The target was the receiver domain of a response regulator from Sinomicrobium, a type of domain that bacteria use in two-component signalling.

Target sequence: MSLKVLVIEDDVVFCRLLTKYLNNNQILTKDAQSAAQAREILAAEQFDFIITDYKLPDQDGLSVLEGIKDGPNKNAKTLLMSRFKEDDMVSRARELGVLDFVQKPIKPNELLVLLEKLK

The site ran along the target helix from V12 to N24, which presents hydrophobic side chains flanked by R16 and K20. Beside it lay the acidic loop residues D10 and D11, along with R83 and the stretch from K104 to P108.

The binder was a nanobody, numbered here sequentially rather than by an antibody scheme.

Starting sequence: EVQLVESGGGLVQPGGSLRLSCAASGYDFDSYIMGWYRQAPGKGREFVAAITYGGITLYADSVKGRFTISRDNSKNTVYLQMNSLRAEDTAVYYCAAQAFGGRDVKYWGQGTQVTVSS

This is the structural model for those sequences.
């Protein structure tokens, strides 16, 4: 069964290339470049995984994850991407049930292994 | 020392072709997104094309179908084949390297001028 994943990342080049990589590996993947765009997609579609960058141009990625509890993605598995782990960020992620932390820069094959492990 | 050195720019008539090369040295770029950006006079630098080490490509809509990015990992070299050139393709073209998952381009070349003019 193919996984469905939303990638939330404002760096368009990285986001689109990561999305293509996952799709080429039989993981149905959509992308969003802002918290607002992500919220529109998450209101309309259900995903197995949501992988979000912490820093987004409008709001942080954890605020998007706070909002999913009231919609079709309340049971989606969530991962947070960041360059750095900070105490407040880690505490918020754990309270929101984030399954794991993906430290940037990312090795794409390691992300595939992680998704397989967590599915 | 990391260096990105572009070549292959020049003057060409509309409808013509050019091939740009970017030789990368001084570091192992196998985890880098390699790409091309361009800057026309009076405008900001804009994305043209990118390629991963494994060959996955991305193109700006304005060049899709006309430009082809490729890389020769054994030579640490990235190419941009530009076909069906138009006046609006006139710009300085920059080779770029961005770590996969990095926020910004980490290394820029010095640029090569492409001029499309009758």
């Amino acid at each position: 069964m193919s996984l469905k994943v939303l990638v939330i990342e404002d760096d368009v080049v990285f986001c689109r290339l990561l999305t293509k990589y996952l799709n080429n590996n039989q993981i149905l993947t959509k992308d969003a470049q802002s918290a607002a765009q992500a919220r529109e997609i998450l209101a309309a579609e259900q995903f197995d995984f949501i992988i979000t960058d912490y820093k987004l141009p409008d709001q942080d990625g954890l605020s998007v994850l706070e909002g999913i509890k009231d919609g079709p993605n309340k049971n989606a598995k969530t991962l947070l991407m960041s360059r750095f782990k900070e105490d407040d960020m880690v505490s918020r992620a754990r309270e929101l049930g984030v399954l794991d932390f993906v430290q940037k820069p990312i090795k794409p094959n390691e992300l595939l292994v992680l998704l397989e492990k967590l599915k | 020392e990391v260096q990105l050195v572009e070549s292959g720019g020049g003057l060409v008539q509309p409808g013509g072709s050019l091939r740009l090369s970017c030789a990368a040295s001084g570091y192992d770029f196998d985890s880098y997104i390699m790409g091309w950006y361009r800057q026309a006079p009076g405008k900001g630098r804009e994305f043209v094309a990118a390629i991963t080490y494994g060959g996955i490509t991305l193109y700006a809509d304005s060049v899709k179908g006309r430009f082809t990015i490729s890389r020769d990992n054994s030579k640490n070299t990235v190419y941009l084949q530009m076909n069906s050139l138009r006046a609006e393709d006139t710009a300085v073209y920059y080779c770029a390297a961005q770590a996969f998952g990095g926020r910004d381009v980490k290394y820029w070349g010095q640029g090569t001028q492409v001029t499309v003019s009758s």

All structures and effects on binding were computed from predicted models, and none was measured. Each round changed the parent sequence, meaning the best binder up to that point.

## Round 1

Q98->R and G102->I both fell in the binder's CDR3. Q98 had hydrogen-bonded to target D11, which G102 only grazed. The variant's predicted hold on the target was firmer, and it became the parent sequence.

R98 formed a salt bridge with target D11, and I102 rested against target R83, K104 and P105. Binder A99 and R103 also picked up contacts, with target P105 and D11 respectively. Both charge pairing and extra buried surface plausibly helped.

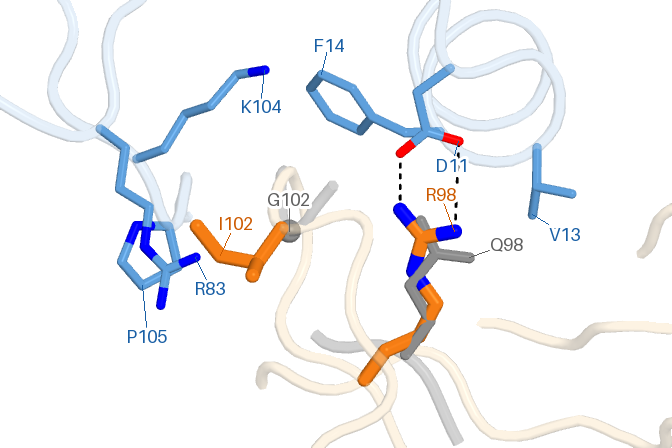
Q98->R and G102->I near target D11, R83, K104 and P105, with old side chains gray, new ones orange and target residues blue. Only one of the repeated predictions is pictured each time, with dashes for its possible hydrogen bonds; the description keeps to bonds found in a majority of the models.

## Round 2

The changes were I33->V in CDR1, L58->W in CDR2 and R103->V in CDR3. I33 had touched target L17, L58 had lain on target V13, R16 and L17, and R103 had paired with target D10 and leaned on D11. The predicted effect was much weaker binding, so the parent sequence stayed.

No reliable bound structure emerged. Losing the charge pair or crowding the helix with tryptophan could have been responsible.

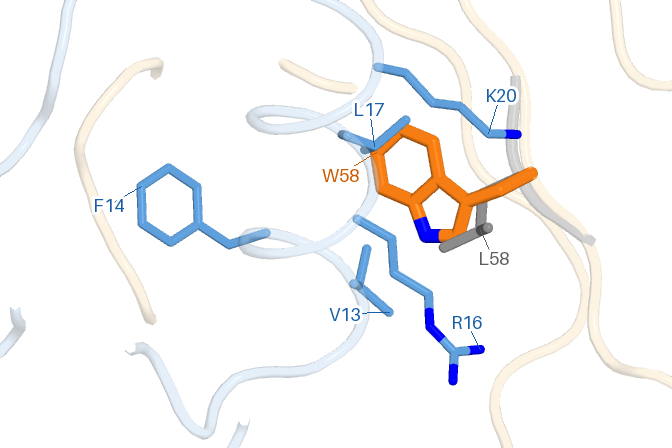
L58->W near target V13, R16 and L17, overlaid on the parent's pose.

## Round 3

Next came F100->T and D104->R in CDR3. F100 had nestled among target F14, L17, L18, I106 and P108, with a backbone hydrogen bond to I106. Binder D104 had no lasting contact. The variant was predicted to bind far less strongly and was dropped.

T100 kept the backbone bond but no longer reached target L17 or L18, while R104 found no partner. Binder I56 gained contact with target L17. Small, polar threonine probably underfilled the hydrophobic pocket, though the charge reversal may have contributed.

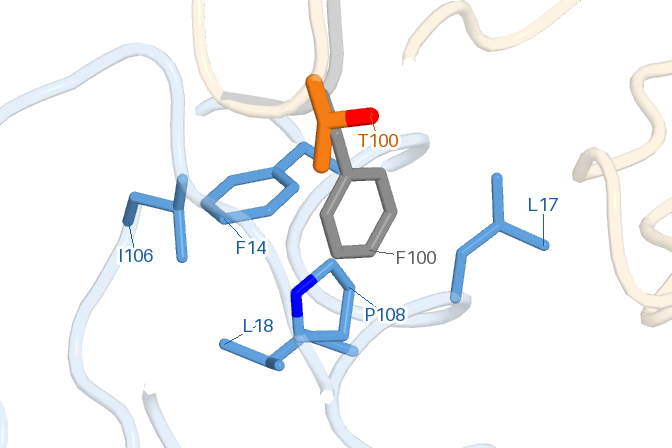
F100->T among target F14, L17, L18, I106 and P108.

## Round 4

This round combined T57->I, A99->K and R103->K. The backbone of T57 had bonded to target K20, A99 had touched target P105, and R103 had engaged target D10 and D11. The variant was expected to associate about as readily as the parent sequence, which was retained.

I57 and K99 preserved the old contacts, and binder I56 reached target L17. K103 stayed against target D11 without the D10 bridge, suggesting that this bridge was dispensable or its loss was offset.

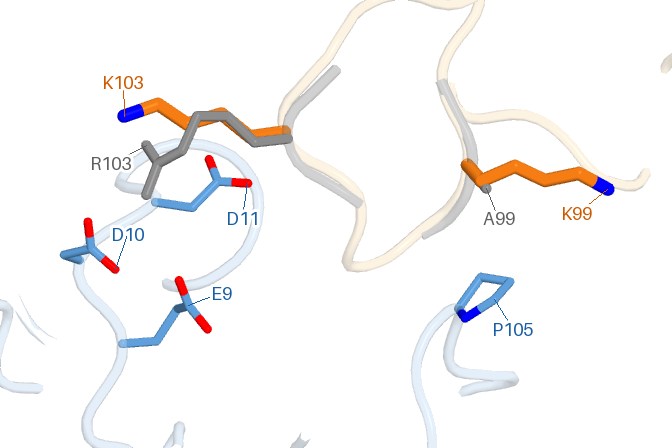
R103->K and A99->K near target D10, D11 and P105.

## Round 5

L58->D replaced the leucine on target V13, R16 and L17, and R98->F replaced the arginine paired with target D11. Taking on both meant a large predicted loss of binding, and neither was kept.

The complex could not be modelled with confidence. Each change looked mismatched, putting a charge on a largely hydrophobic patch or an uncharged ring beside an acid.

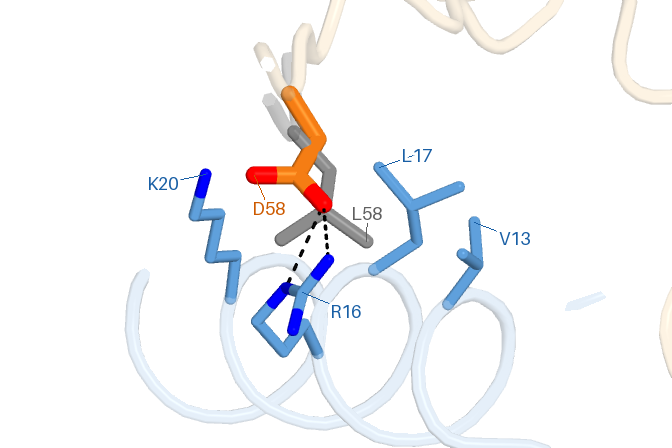
L58->D near target V13, R16, L17 and K20.

## Round 6

I33->R and F100->L altered the residues that met at target L17, with F100 also filling the pocket beside target F14. The modelled interaction suffered badly, and the parent sequence stood.

There was no trustworthy pose to inspect. Arginine may have been hard to bury beside target L17, and leucine may have filled the pocket less well than a ring.

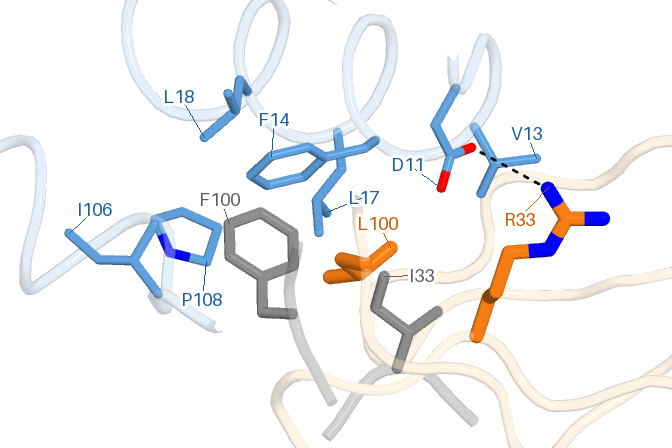
I33->R and F100->L near target V13, F14, L17 and I106.

## Round 7

The changes were L58->Y and D104->E. L58 had covered target V13, R16 and L17, while binder D104 still lacked a steady partner. The predicted grip was firmer, making this the new parent sequence.

Y58 extended the patch to target V12, E104 formed a salt bridge with target R83, and binder I56 touched target L17. The broader ring and glutamate's extra methylene probably both added reach, but their contributions were not separated.

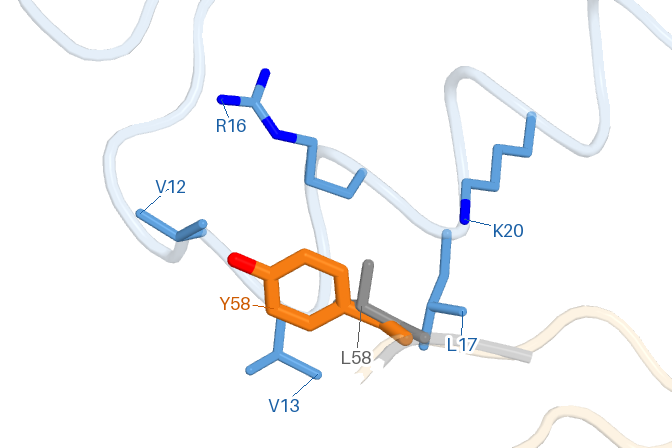
L58->Y near target V12, V13, R16 and L17.

## Round 8

T57->D and R98->E introduced acids where the binder had a backbone bond to target K20 and a salt bridge to target D11. Binding was predicted to become far weaker, and both were discarded.

The model gave no dependable placement. Repulsion between E98 and the target's D10 and D11 was the likelier cause, although D57 was not tested alone.

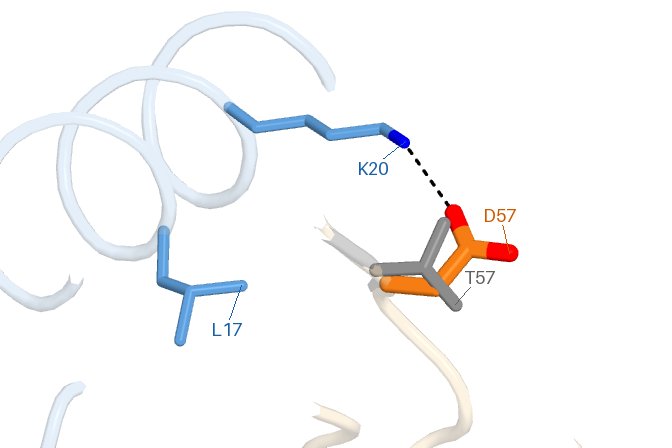
T57->D near target L17 and K20.

## Round 9

T52->F, G101->I and I102->W all added bulk. T52 had touched target L17, the G101 backbone had bonded to target K104, and I102 had lain on target R83, K104 and P105. The variant was computed to bind much less strongly and was set aside.

Its pose was uncertain. Crowding was a plausible reason, especially as glycine permits close approaches and backbone angles that isoleucine does not.

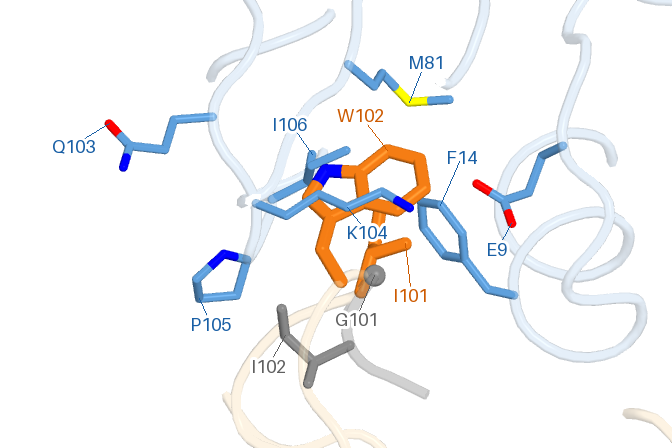
G101->I and I102->W near target F14, K104 and P105, overlaid on the parent's pose.

## Round 10

R98->W and F100->I replaced the partner of target D11 and the ring in the target's F14 pocket. The variant was predicted to associate far less readily, leaving the parent sequence in place.

No convincing complex formed in the model. Tryptophan could not supply the charge pair, and isoleucine offered less pocket-filling surface, so either might explain it.

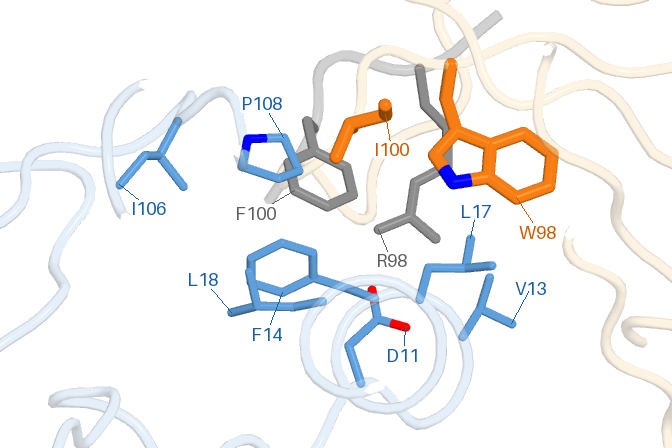
R98->W and F100->I near target D11, F14, L18 and I106.

## Round 11

T52->S and Y58->I trimmed CDR2, where T52 had touched target L17 and Y58 had spanned target V12, V13, R16 and L17. Adopting them brought a predicted loss of binding, milder than the earlier ones, and they were not kept.

S52 lost steady contact, and I58 retained only target R16 and L17. Thinner coverage of the helix was the likely cost.

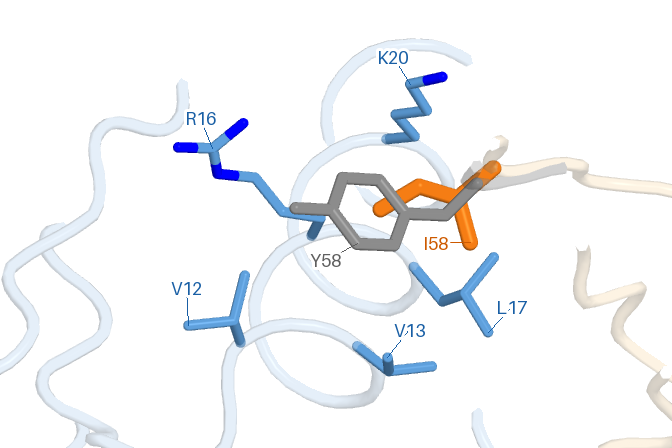
Y58->I near target V12, V13, R16 and L17.

## Round 12

S31->T changed a CDR1 residue with no persistent contact, while Y58->R changed the ring lying along the target helix. The predicted interaction suffered heavily, and the parent sequence remained.

No pose was credible. Suspicion fell mainly on R58, which would bring a positive charge near target R16 and its hydrophobic neighbours.

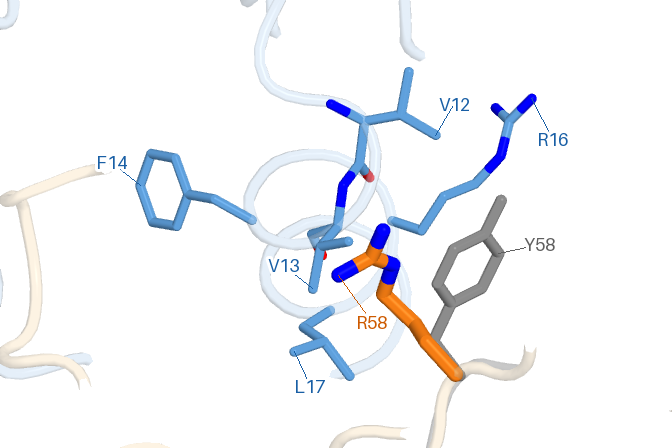
Y58->R near target V12, V13, R16 and L17, overlaid on the parent's pose.

## Round 13

R98->M and R103->K changed the arginines paired with target D11 and D10 respectively. The computed hold was much looser, so the variant was dropped.

M98 made no stable contact, and binder I56 left target L17. K103 kept both the bridge to target D10 and the contact with D11. Since lysine had also appeared there in round 4 without net harm, the missing charge at 98 was the probable cause.

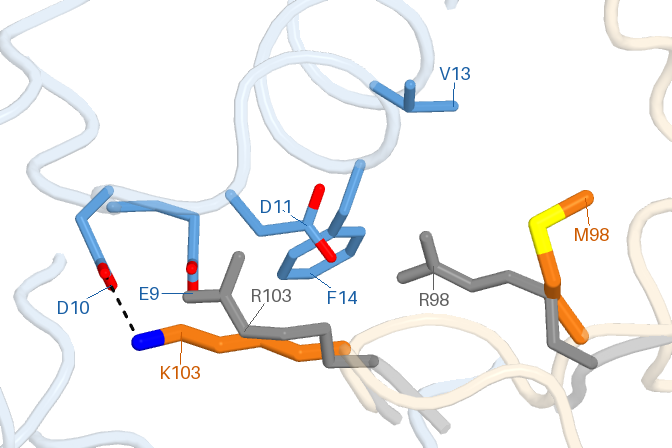
R98->M and R103->K near target D10, D11, V13 and F14.

## Round 14

S31->T and Y58->R returned, joined by G101->L. S31 had been free of steady contacts, Y58 had covered the target helix, and G101 had bonded to target K104. The predicted effect was much weaker binding, and nothing was carried forward.

Again the pose was unreliable. The other two changes had already fared as poorly in round 12, so this revealed little about L101.

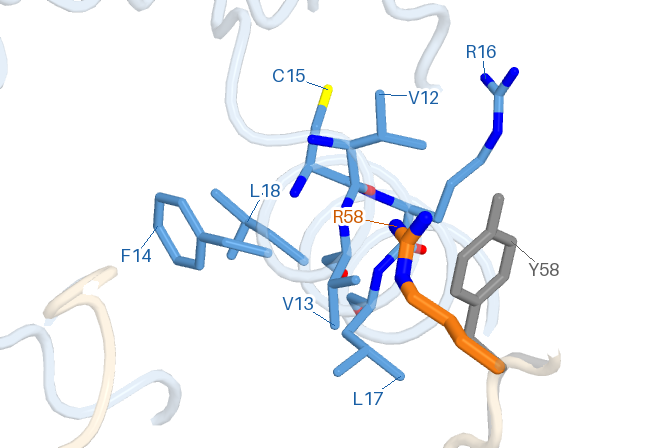
Y58->R near target V12, V13, R16 and L17, overlaid on the parent's pose.

## Round 15

The changes were I33->F, T57->I and F100->W. I33 had touched target L17, T57 had its backbone bond to target K20, and F100 had occupied the target's F14 pocket. The variant was predicted to bind more strongly and became the parent sequence.

F33 added target V13, while I57 and W100 kept their predecessors' partners. Binder I56 lost target L17. The larger rings probably filled the hydrophobic surface better, though no change was isolated.

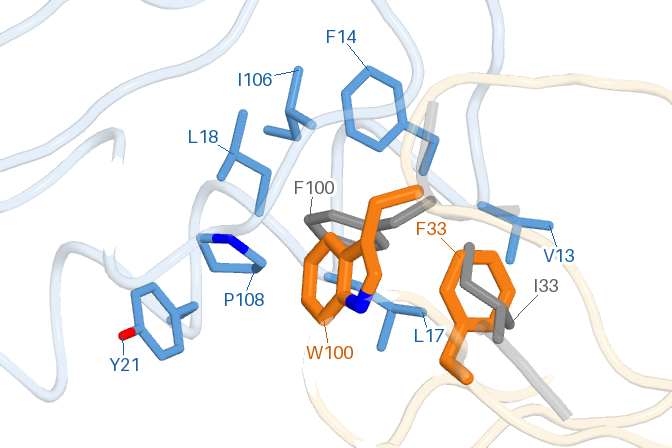
I33->F and F100->W near target V13, F14, L17, L18 and I106.

## Round 16

S31->R, F33->L and Y58->F came together. S31 had just brushed target K107, F33 had covered target V13 and L17, and Y58 had spanned target V12, V13, R16 and L17. The variant was expected to associate much less readily and was not kept.

R31 pressed against the like-charged target K107, and L33 lost target V13. F58 kept tyrosine's contacts, and binder I56 regained target L17. Repulsion and reduced packing therefore seemed likelier causes than the missing hydroxyl.

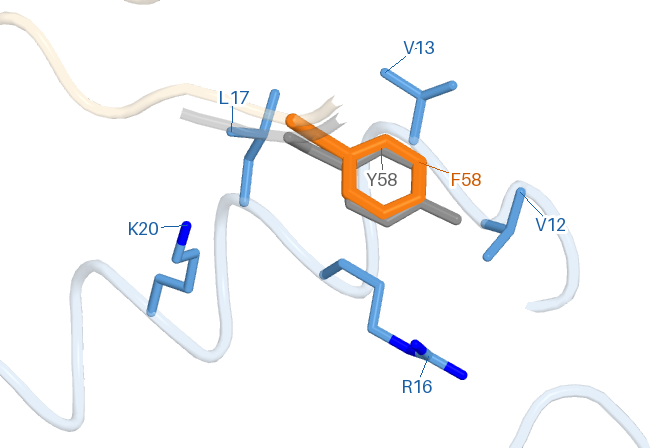
Y58->F near target V12, V13, R16 and L17.

## Round 17

D30->Y changed a CDR1 residue that skimmed target P108, and I56->L changed a CDR2 residue resting on target K20 and Y21. Taking on both left predicted binding about the same, so the parent sequence stayed.

Y30 found no lasting partner. L56 kept the old contacts and added target N24, apparently too peripheral a gain to matter.

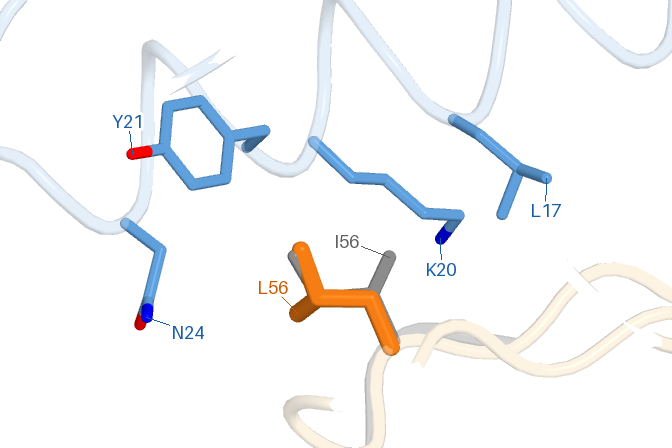
I56->L near target K20, Y21 and N24.

## What the target wanted

The best design came from round 15 and carried I33->F, T57->I, L58->Y, Q98->R, F100->W, G102->I and D104->E. Its interface was confidently modelled, and its predicted binding was far better than the start's.

Final sequence: EVQLVESGGGLVQPGGSLRLSCAASGYDFDSYFMGWYRQAPGKGREFVAAITYGGIIYYADSVKGRFTISRDNSKNTVYLQMNSLRAEDTAVYYCAARAWGIREVKYWGQGTQVTVSS

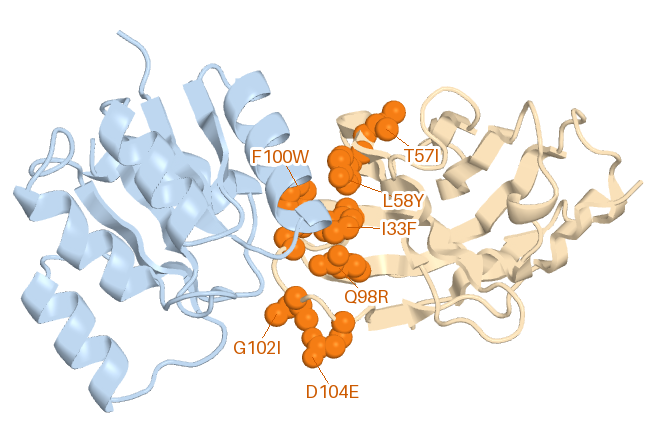
The final complex, with the target pale blue, the binder pale orange and changed side chains as orange spheres.

The predictions favored aromatic coverage of the target's hydrophobic face. That meant a large ring at binder 100 in the pocket of target F14, L17, L18, I106 and P108, phenylalanine at 33 over target V13 and L17, and tyrosine at 58 along the helix. Binder F47, T52 and I56 completed that face, and I102 covered target P105.

They also favored matched charges, with arginine at binder 98 for target D11, a basic residue at 103 near target D10, and glutamate at 104 for target R83. Backbone bonds from binder 57, 100 and G101 to target K20, I106 and K104 persisted from start to finish.

Although changes were always tested in combination, the predictions argued against replacing R98, shrinking 100, placing charges at 33 or 58, or putting arginine at 31 beside target K107. Bulk was not a general remedy either, since variants with tryptophan at 58 or 102, or a large side chain at 101, all fared poorly.